# Shaping an antibody Fv against a cyclophilin-like domain

The starting design is an antibody Fv modelled against strands and loops of a cyclophilin TM1367-like domain-containing protein from a Rhodospirillaceae bacterium. All structures and binding effects here are computed, not measured.

Target: MSVVVISIDEVIIRVQTLDTRTAMSIMAACPIESTAIKWGEEIYFSTLVLVPREEDSKSIVERGEVAYWPEGKAIAIGFGPTPISREGEIRLASPCNIWGHALDDVGALGAGENGDRVVVQLMTLEHGM

Starting design: VH: EVQLVQSGAEVKKPGESLRISCKGSGYIFTNFIVEWVRQMPGKGLEWMGDIDLFDSTINYSPSFQGHVTISADKSISTAYLQWSSLKASDTAMYYCARGHPPLRSVMDYWGQGTLVTVSS VL: DIVMTQTPLSLPVTPGEPASISCKSSQSLLSDDGDFNLVTWYLQKPGQSPQLLIYWGEFRESGVPDRFSGSGSGTDFTLKISRVEAEDVGVYYCQNVLEAPYTFGQGTKLEIK

Backbone model:
């Protein structure tokens, strides 16, 4: 288990990785630089990471789940309703691989804007974490 | 504000080459798809193909594969549609549109169109 | 290729009355998770570029009046206008957005009688 830090302009979201192929591929690609797209209450951004859809992928996510969208080669974080959400759900455009869980409140992404600079970096885990 | 501005109308003869352009502004061009749509005079809409501006992946409709070339210059936020040898049957209005990747080929913003006339 | 068939091709309507346009696909447009019909509707007003009305079968684009609605099941899709206004004149197109080639229907010309 590792920690990946996603910076979207001033907003910092720490992500505790799952033990998945997607998480390993994202960690291996760090540092990633990109630009944010806001899509309802979702922030996503393109990457060069290429990972196939995993068997347990899903479109409806829980708050704090951090996803990878295979068709868009993008990391996606839903924090509320999107343009295709039905009542009470956080719905991504298609089934996505869940690769981590946010350690910070993803509601902070509500301050994110289209075009915000994105940096994804490995956090070096050291004593006293 | 999102805008797609296309190059001006063209009058050409059969056998001539042509490249028309579509410039995006008001959004991060490389995060989206540019779709190309043909409308022959008095006819409906035809999907020609698209380009994913992030990875430059190009998809063509089978009807247009080998007849047109789709390309882009990311440094100036511009997509292109190109013919090496025009035919009279290429006379049409050509639209570019922005494809929104989460929604597949759903076109939320459209250019004003480029009228191409090919006649002897 | 997925064939999209619209009916009627011409639709004269009295202002204030409802209108309904049918679109039928040659194969299911249901999304992989089974939750959405991947059909999209556009209006092309006379002399204008097309404009997005309804995406993924049921969602209204921002700025589109609520008199427009979309519904359907698998291969049969409907665009409804609850009360036609003069500004609704133009050609309506459905489009397959399940898979390339992303084909359009032939269009339905809505006009005021």
């Amino acid at each position: 288990m590792s920690v990946v830090v996603i910076s979207i302009d001033e907003v910092i979201i720490r992500v505790q990785t799952l033990d998945t192929r997607t998480a390993m591929s994202i960690m291996a690609a760090c540092p990633i630089e990109s630009t944010a797209i806001k899509w309802g209450e979702e922030i996503y951004f393109s990457t060069l990471v290429l990972v196939p859809r995993e068997e347990d992928s899903k479109s409806i996510v829980e708050r704090g789940e951090v996803a990878y969208w295979p068709e868009g080669k993008a990391i996606a974080i839903g924090f509320g309703p999107t343009p295709i959400s039905r009542e009470g759900e956080i719905r991504l455009a298609s089934p996505c691989n869940i690769w981590g869980h946010a350690l910070d409140d993803v509601g902070a992404l509500g301050a994110g804007e289209n075009g915000d600079r994105v940096v994804v970096q490995l956090m070096t885990l050291e004593h006293g974490m | 504000e999102v805008q797609l501005v296309q190059s001006g109308a063209e009058v050409k003869k059969p056998g001539e080459s042509l490249r028309i352009s579509c410039k995006g502004s008001g959004y991060i061009f490389t995060n989206f798809i540019v779709e190309w749509v043909r409308q022959m005079p008095g006819k409906g809409l035809e999907w020609m193909g698209d380009i994913d501006l992030f990875d430059s992946t190009i998809n063509y409709s089978p009807s247009f594969q080998g007849h047109v070339t789709i390309s882009a210059d990311k440094s100036i936020s511009t997509a292109y549609l190109q013919w090496s040898s025009l035919k009279a049957s290429d006379t049409a209005m050509y639209y570019c549109a922005r494809g929104h990747p989460p929604l597949r080929s759903v076109m939320d913003y459209w250019g004003q169109g480029t009228l191409v006339t090919v006649s002897s | 290729d997925i064939v999209m068939t619209q009916t009627p091709l011409s639709l004269p309507v009295t202002p204030g009355e409802p209108a309904s346009i049918s679109c039928k696909s040659s194969q299911s447009l249901l999304s992989d998770d089974g939750d959405f019909n991947l059909v999209t509707w556009y209006l092309q007003k006379p002399g204008q570029s097309p404009q997005l009305l309804i995406y993924w079968g049921e969602f209204r684009e921002s700025g589109v009046p609520d008199r427009f609605s979309g519904s359907g099941s698998g291969t049969d899709f409907t665009l409804k206008i609850s009360r036609v206004e003069a500004e609704d004149v133009g050609v309506y197109y459905c489009q397959n957005v399940l898979e390339a080639p992303y084909t359009f229907g032939q269009g339905t010309k809505l006009e005021i009688k």

Binder residues carry H: (heavy) or L: (light), and target residues have no prefix. Numbering is sequential along each chain.

In CDR-H3, H:H100 to H:L103 cover an aromatic patch of W39, Y44 and W69. H:I28 touches G115, H:N31 meets T35 and I37, and H:F54 rests on S46. L:F36, L:W56 and L:F59 gather around I84, while L:D33 and L:D35 pair with R91, and L:E58 with R86.

## L:Y55P

The prediction places L:Y55P far below the starting design. This framework tyrosine hydrogen-bonds to the P83 backbone, and with proline no reliable pose emerges. Proline may distort the approach to CDR-L2.

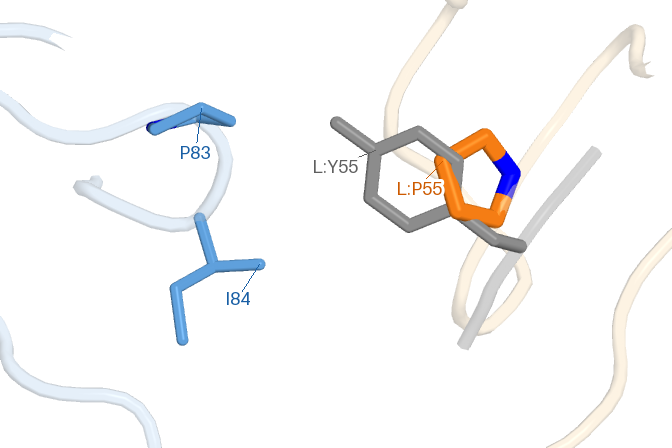
L:Y55P near P83 and I84, with the old side chain gray, the new one orange and target residues blue. The close-ups each come from a single predicted structure, whose polar contacts are dashed; the discussion ignores those that don't recur across predictions.

## H:S105G

When H:S105G is applied, predicted binding strengthens, and the substitution is kept. Neither residue holds a lasting contact with the target, so contacts do not explain the gain. Glycine may let CDR-H3 settle more comfortably.

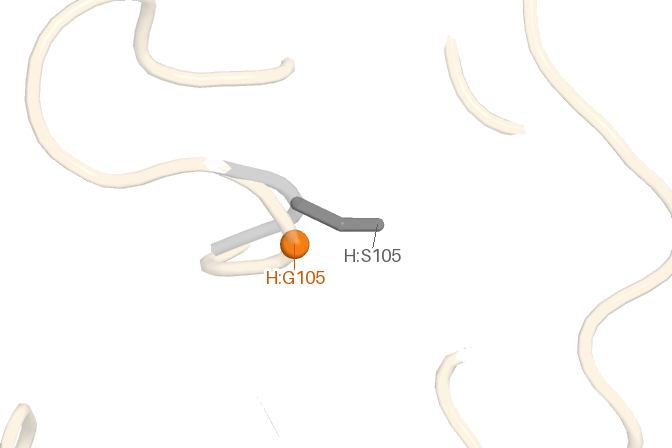
H:S105G, with no target residue near enough to draw.

## H:P102Q/L:F59I

Built into the best design so far, H:P102Q/L:F59I leaves predicted binding about the same and is not kept. Glutamine retains proline's contacts with W39 and Y44, reaches W69 and A93, and hydrogen-bonds to E42. Isoleucine, like phenylalanine, lies against I84. Both changes could be neutral, or they could cancel.

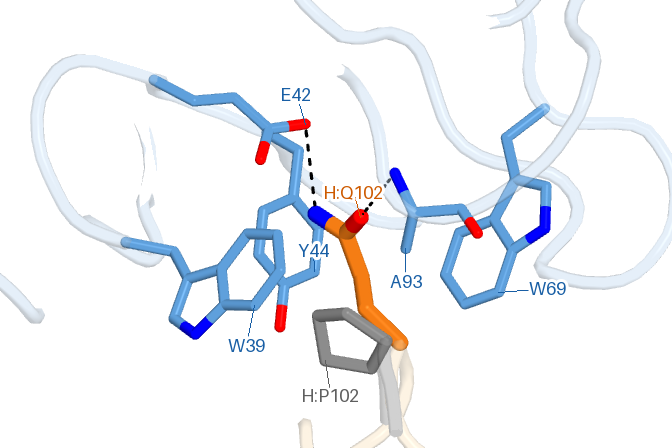
H:P102Q among W39, E42, Y44, W69 and A93.

## H:I28V/H:P102I

Modelling puts H:I28V/H:P102I far above the best design so far, and both substitutions carry forward. In CDR-H1, valine trades G115 for T35. H:I102 still meets W39 and Y44, now with a branched hydrophobic side chain, and neighbouring H:P101 gains I37 and a backbone hydrogen bond to Y44. The L:Y55 bond to P83 disappears. Neither substitution can take the credit alone.

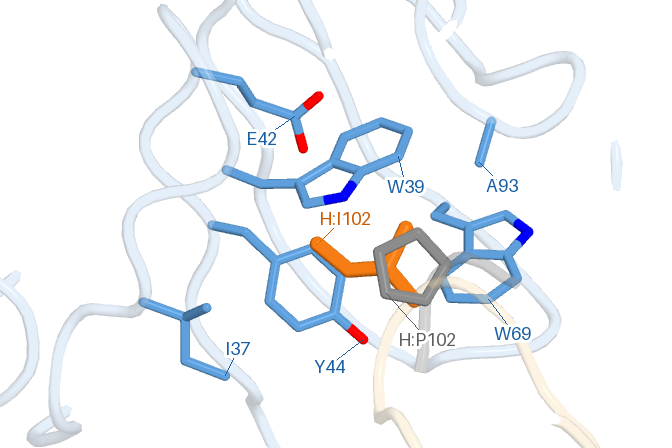
H:P102I with I37, W39, Y44 and nearby target residues.

## H:I102M

With H:I102M, binding is expected to weaken sharply, so isoleucine stays. Methionine keeps W39 and Y44 and extends to W69 and A93, but H:V28 and H:N31 lose their packing against T35. The longer side chain may shift the heavy chain out of position.

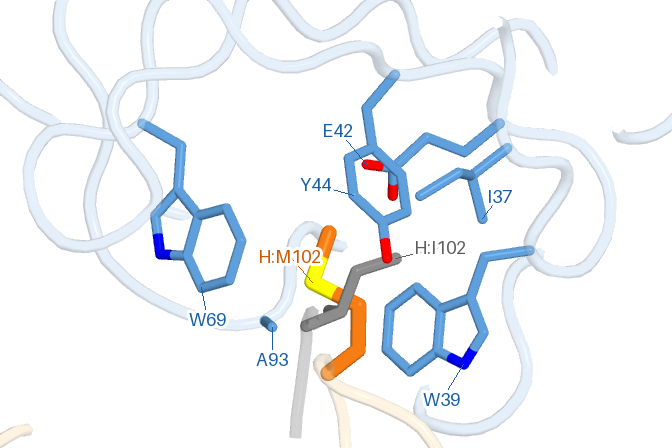
H:I102M beside W39, Y44, W69 and A93.

## H:T57S

Introducing H:T57S roughly preserves predicted binding, and threonine is retained. This CDR-H2 residue only grazes K73, and serine makes no lasting contact, so the lost methyl group appears to matter little.

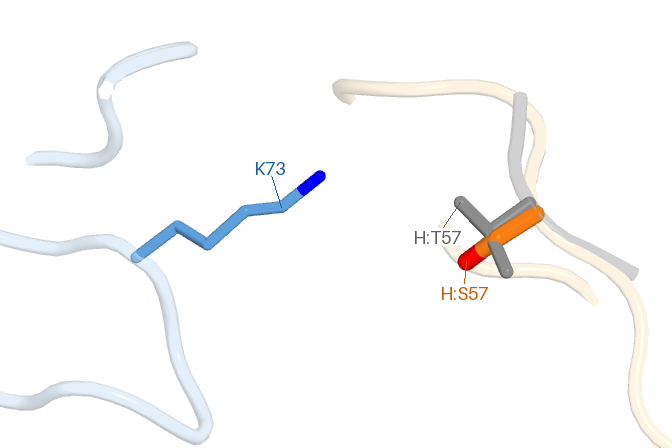
H:T57S near K73.

## H:P101R

The calculation ranks H:P101R below the best design so far. Arginine touches W69 and hydrogen-bonds to S46 and the G72 backbone, but gives up proline's I37 contact and backbone bond to Y44. Proline, which stays, may hold the loop in a shape worth more than these new polar contacts.

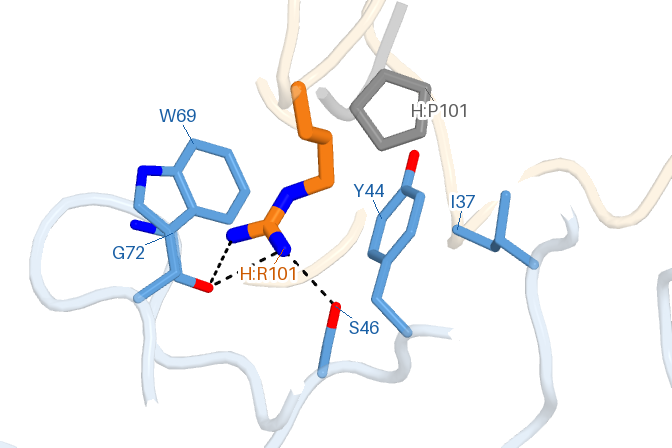
H:P101R among I37, Y44, S46, W69 and G72.

## H:L103Y

When H:L103Y is made, predicted binding falls steeply, and the candidate is dropped. Tyrosine lies against W39, as leucine does, and adds a hydrogen bond to it. However, H:P101 loses both I37 and Y44, suggesting that the larger ring displaces the loop.

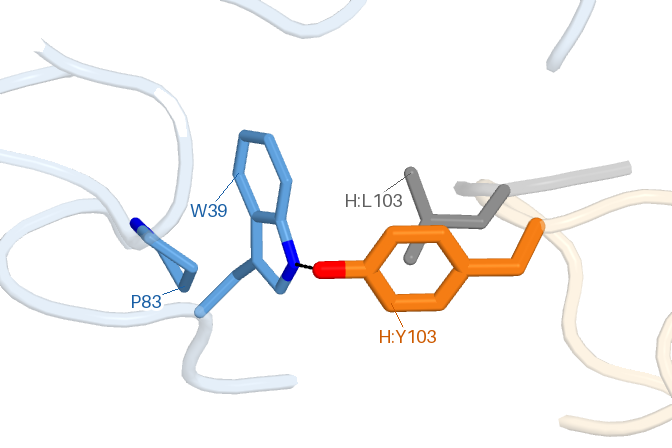
H:L103Y beside W39 and P83.

## H:V28L

Placed in the best design so far, H:V28L greatly loosens modelled binding. Leucine leaves T35 for G115, where the original isoleucine sits, while H:N31 loses its packing on T35 and H:F54 loses T47 and L48. Valine stays, its smaller size apparently suiting the seat against T35.

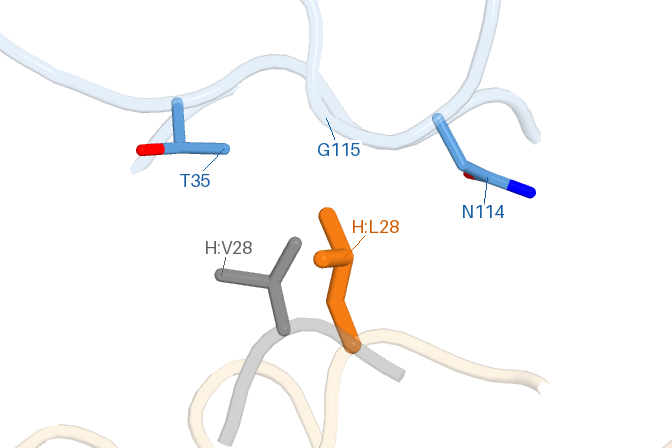
H:V28L with T35, N114 and G115.

## L:D35L/L:F36Y

The prediction puts L:D35L/L:F36Y far below the best design so far, and neither is kept. In CDR-L1, aspartate forms salt bridges with R86 and R91, and phenylalanine lies against I84 and R91. The candidate has no dependable pose. Removing a negative charge beside two arginines is a plausible cause, though the tyrosine's effect cannot be separated.

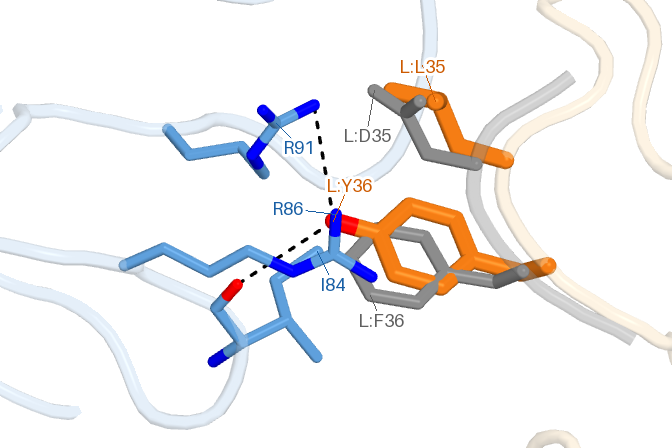
L:D35L/L:F36Y beside I84, R86 and R91.

## H:T57V/L:W56H

With H:T57V/L:W56H applied, binding is predicted to be much weaker, and the pair is dropped. Valine loses threonine's faint contact with K73. In CDR-L2, tryptophan spans I84 and A93, whereas histidine reaches only I84. Since H:T57 tolerates serine, the smaller ring is the likelier cause, though it is not tested alone.

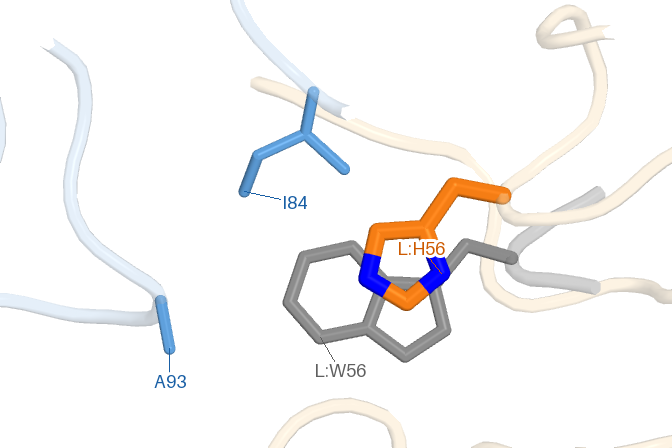
L:W56H beside I84 and A93.

## L:D32L

Engineered into the best design so far, L:D32L tightens predicted binding and carries forward. The CDR-L1 aspartate touches P95 but sits near E71, another negative charge. Leucine keeps P95 and adds packing against R53. Relief of repulsion and extra nonpolar contact probably both help.

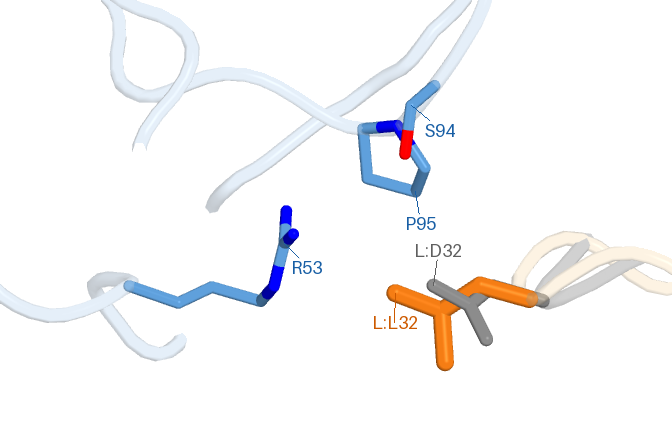
L:D32L with R53, S94 and P95.

## H:I102F

Modelling places H:I102F far below the best design so far, so isoleucine remains. Phenylalanine keeps W39 and Y44 and adds W69 and A93, but H:P101 loses its backbone bond to Y44 and H:R104 loses W69. As with methionine, extra reach seems to come at the neighbours' expense.

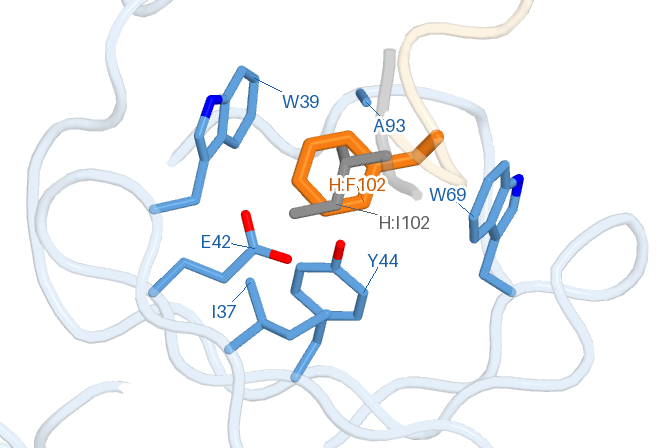
H:I102F among W39, Y44, W69 and A93.

## H:F54L

When H:F54L is applied, computed binding weakens greatly, and phenylalanine stays. Its ring in CDR-H2 covers S46, T47 and L48, while leucine merely brushes S46. The salt bridge from H:D55 to K73 also goes. This stretch appears to need a broad side chain.

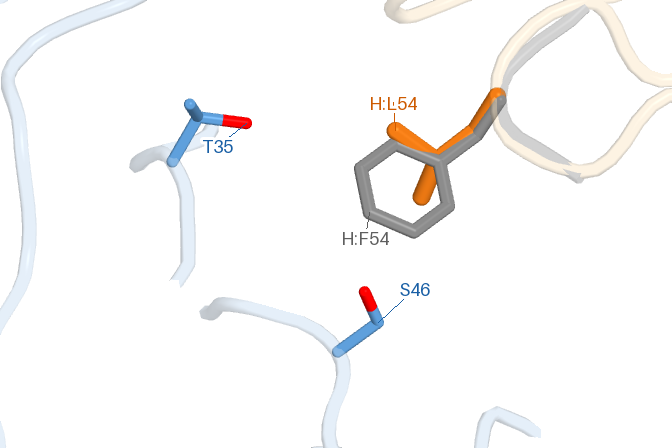
H:F54L near T35 and S46, with the old binder overlaid on the new pose.

## H:I102Y/L:L32D

Introducing H:I102Y/L:L32D loosens predicted binding severely, and neither is kept. Tyrosine adds W69, A93 and a hydrogen bond to E42, while H:P101 loses I37 and Y44. The restored aspartate gives up leucine's contacts with R53 and P95. Earlier candidates suggest that both substitutions hurt, in unknown shares.

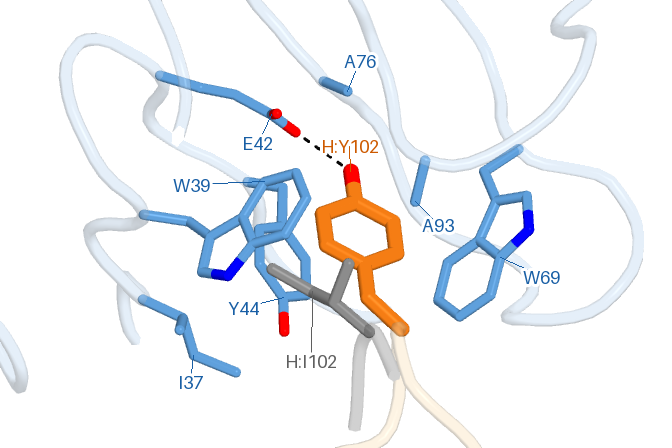
H:I102Y with W39, E42, Y44, W69 and A93.

## L:Y55R

The calculation ranks L:Y55R far below the best design so far, and tyrosine stays. By now it only skims P83 and I84, and arginine skims P83 alone, so local contacts explain little. Losses at H:F54 and H:P101 suggest a wider shift. Taken with the proline result, this points to a structural role for tyrosine.

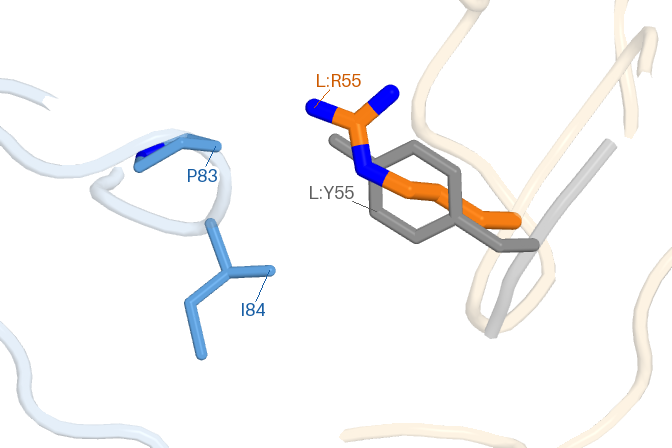
L:Y55R near P83 and I84.

## The final design: H:I28V/H:P102I/H:S105G/L:D32L

The best design overall carries these four substitutions. It is predicted to bind far better than the start, with a confidently modelled interface.

Final design: VH: EVQLVQSGAEVKKPGESLRISCKGSGYVFTNFIVEWVRQMPGKGLEWMGDIDLFDSTINYSPSFQGHVTISADKSISTAYLQWSSLKASDTAMYYCARGHPILRGVMDYWGQGTLVTVSS VL: DIVMTQTPLSLPVTPGEPASISCKSSQSLLSLDGDFNLVTWYLQKPGQSPQLLIYWGEFRESGVPDRFSGSGSGTDFTLKISRVEAEDVGVYYCQNVLEAPYTFGQGTKLEIK

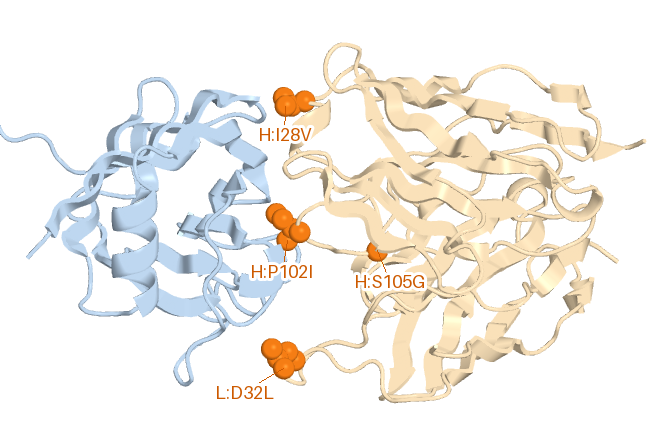
The final complex, with the target pale blue, the binder pale orange and side chains that differ from the start as orange spheres.

## What this target wants

Around I37, W39 and Y44, the predictions favor compact hydrophobic residues: H:P101, H:I102 and H:L103, with glycine nearby at H:105. They also favor a small branched H:V28 beside H:N31 at T35, and an aromatic H:F54 across S46 to L48.

On the light chain, the favored design surrounds I84 with L:F36, L:W56 and L:F59, and keeps tyrosine at L:55. Charge follows its surroundings: acidic L:D33 and L:D35 suit the R86 and R91 region, while leucine suits L:32 near E71.

The predictions argue against long or aromatic replacements for H:I102, added bulk at H:28, H:101 or H:103, and a smaller side chain at H:54. Shrinking L:W56 or removing the L:D35 charge probably hurts too. Judge each substitution by the whole interface, because a side chain can gain contacts while its neighbours lose theirs.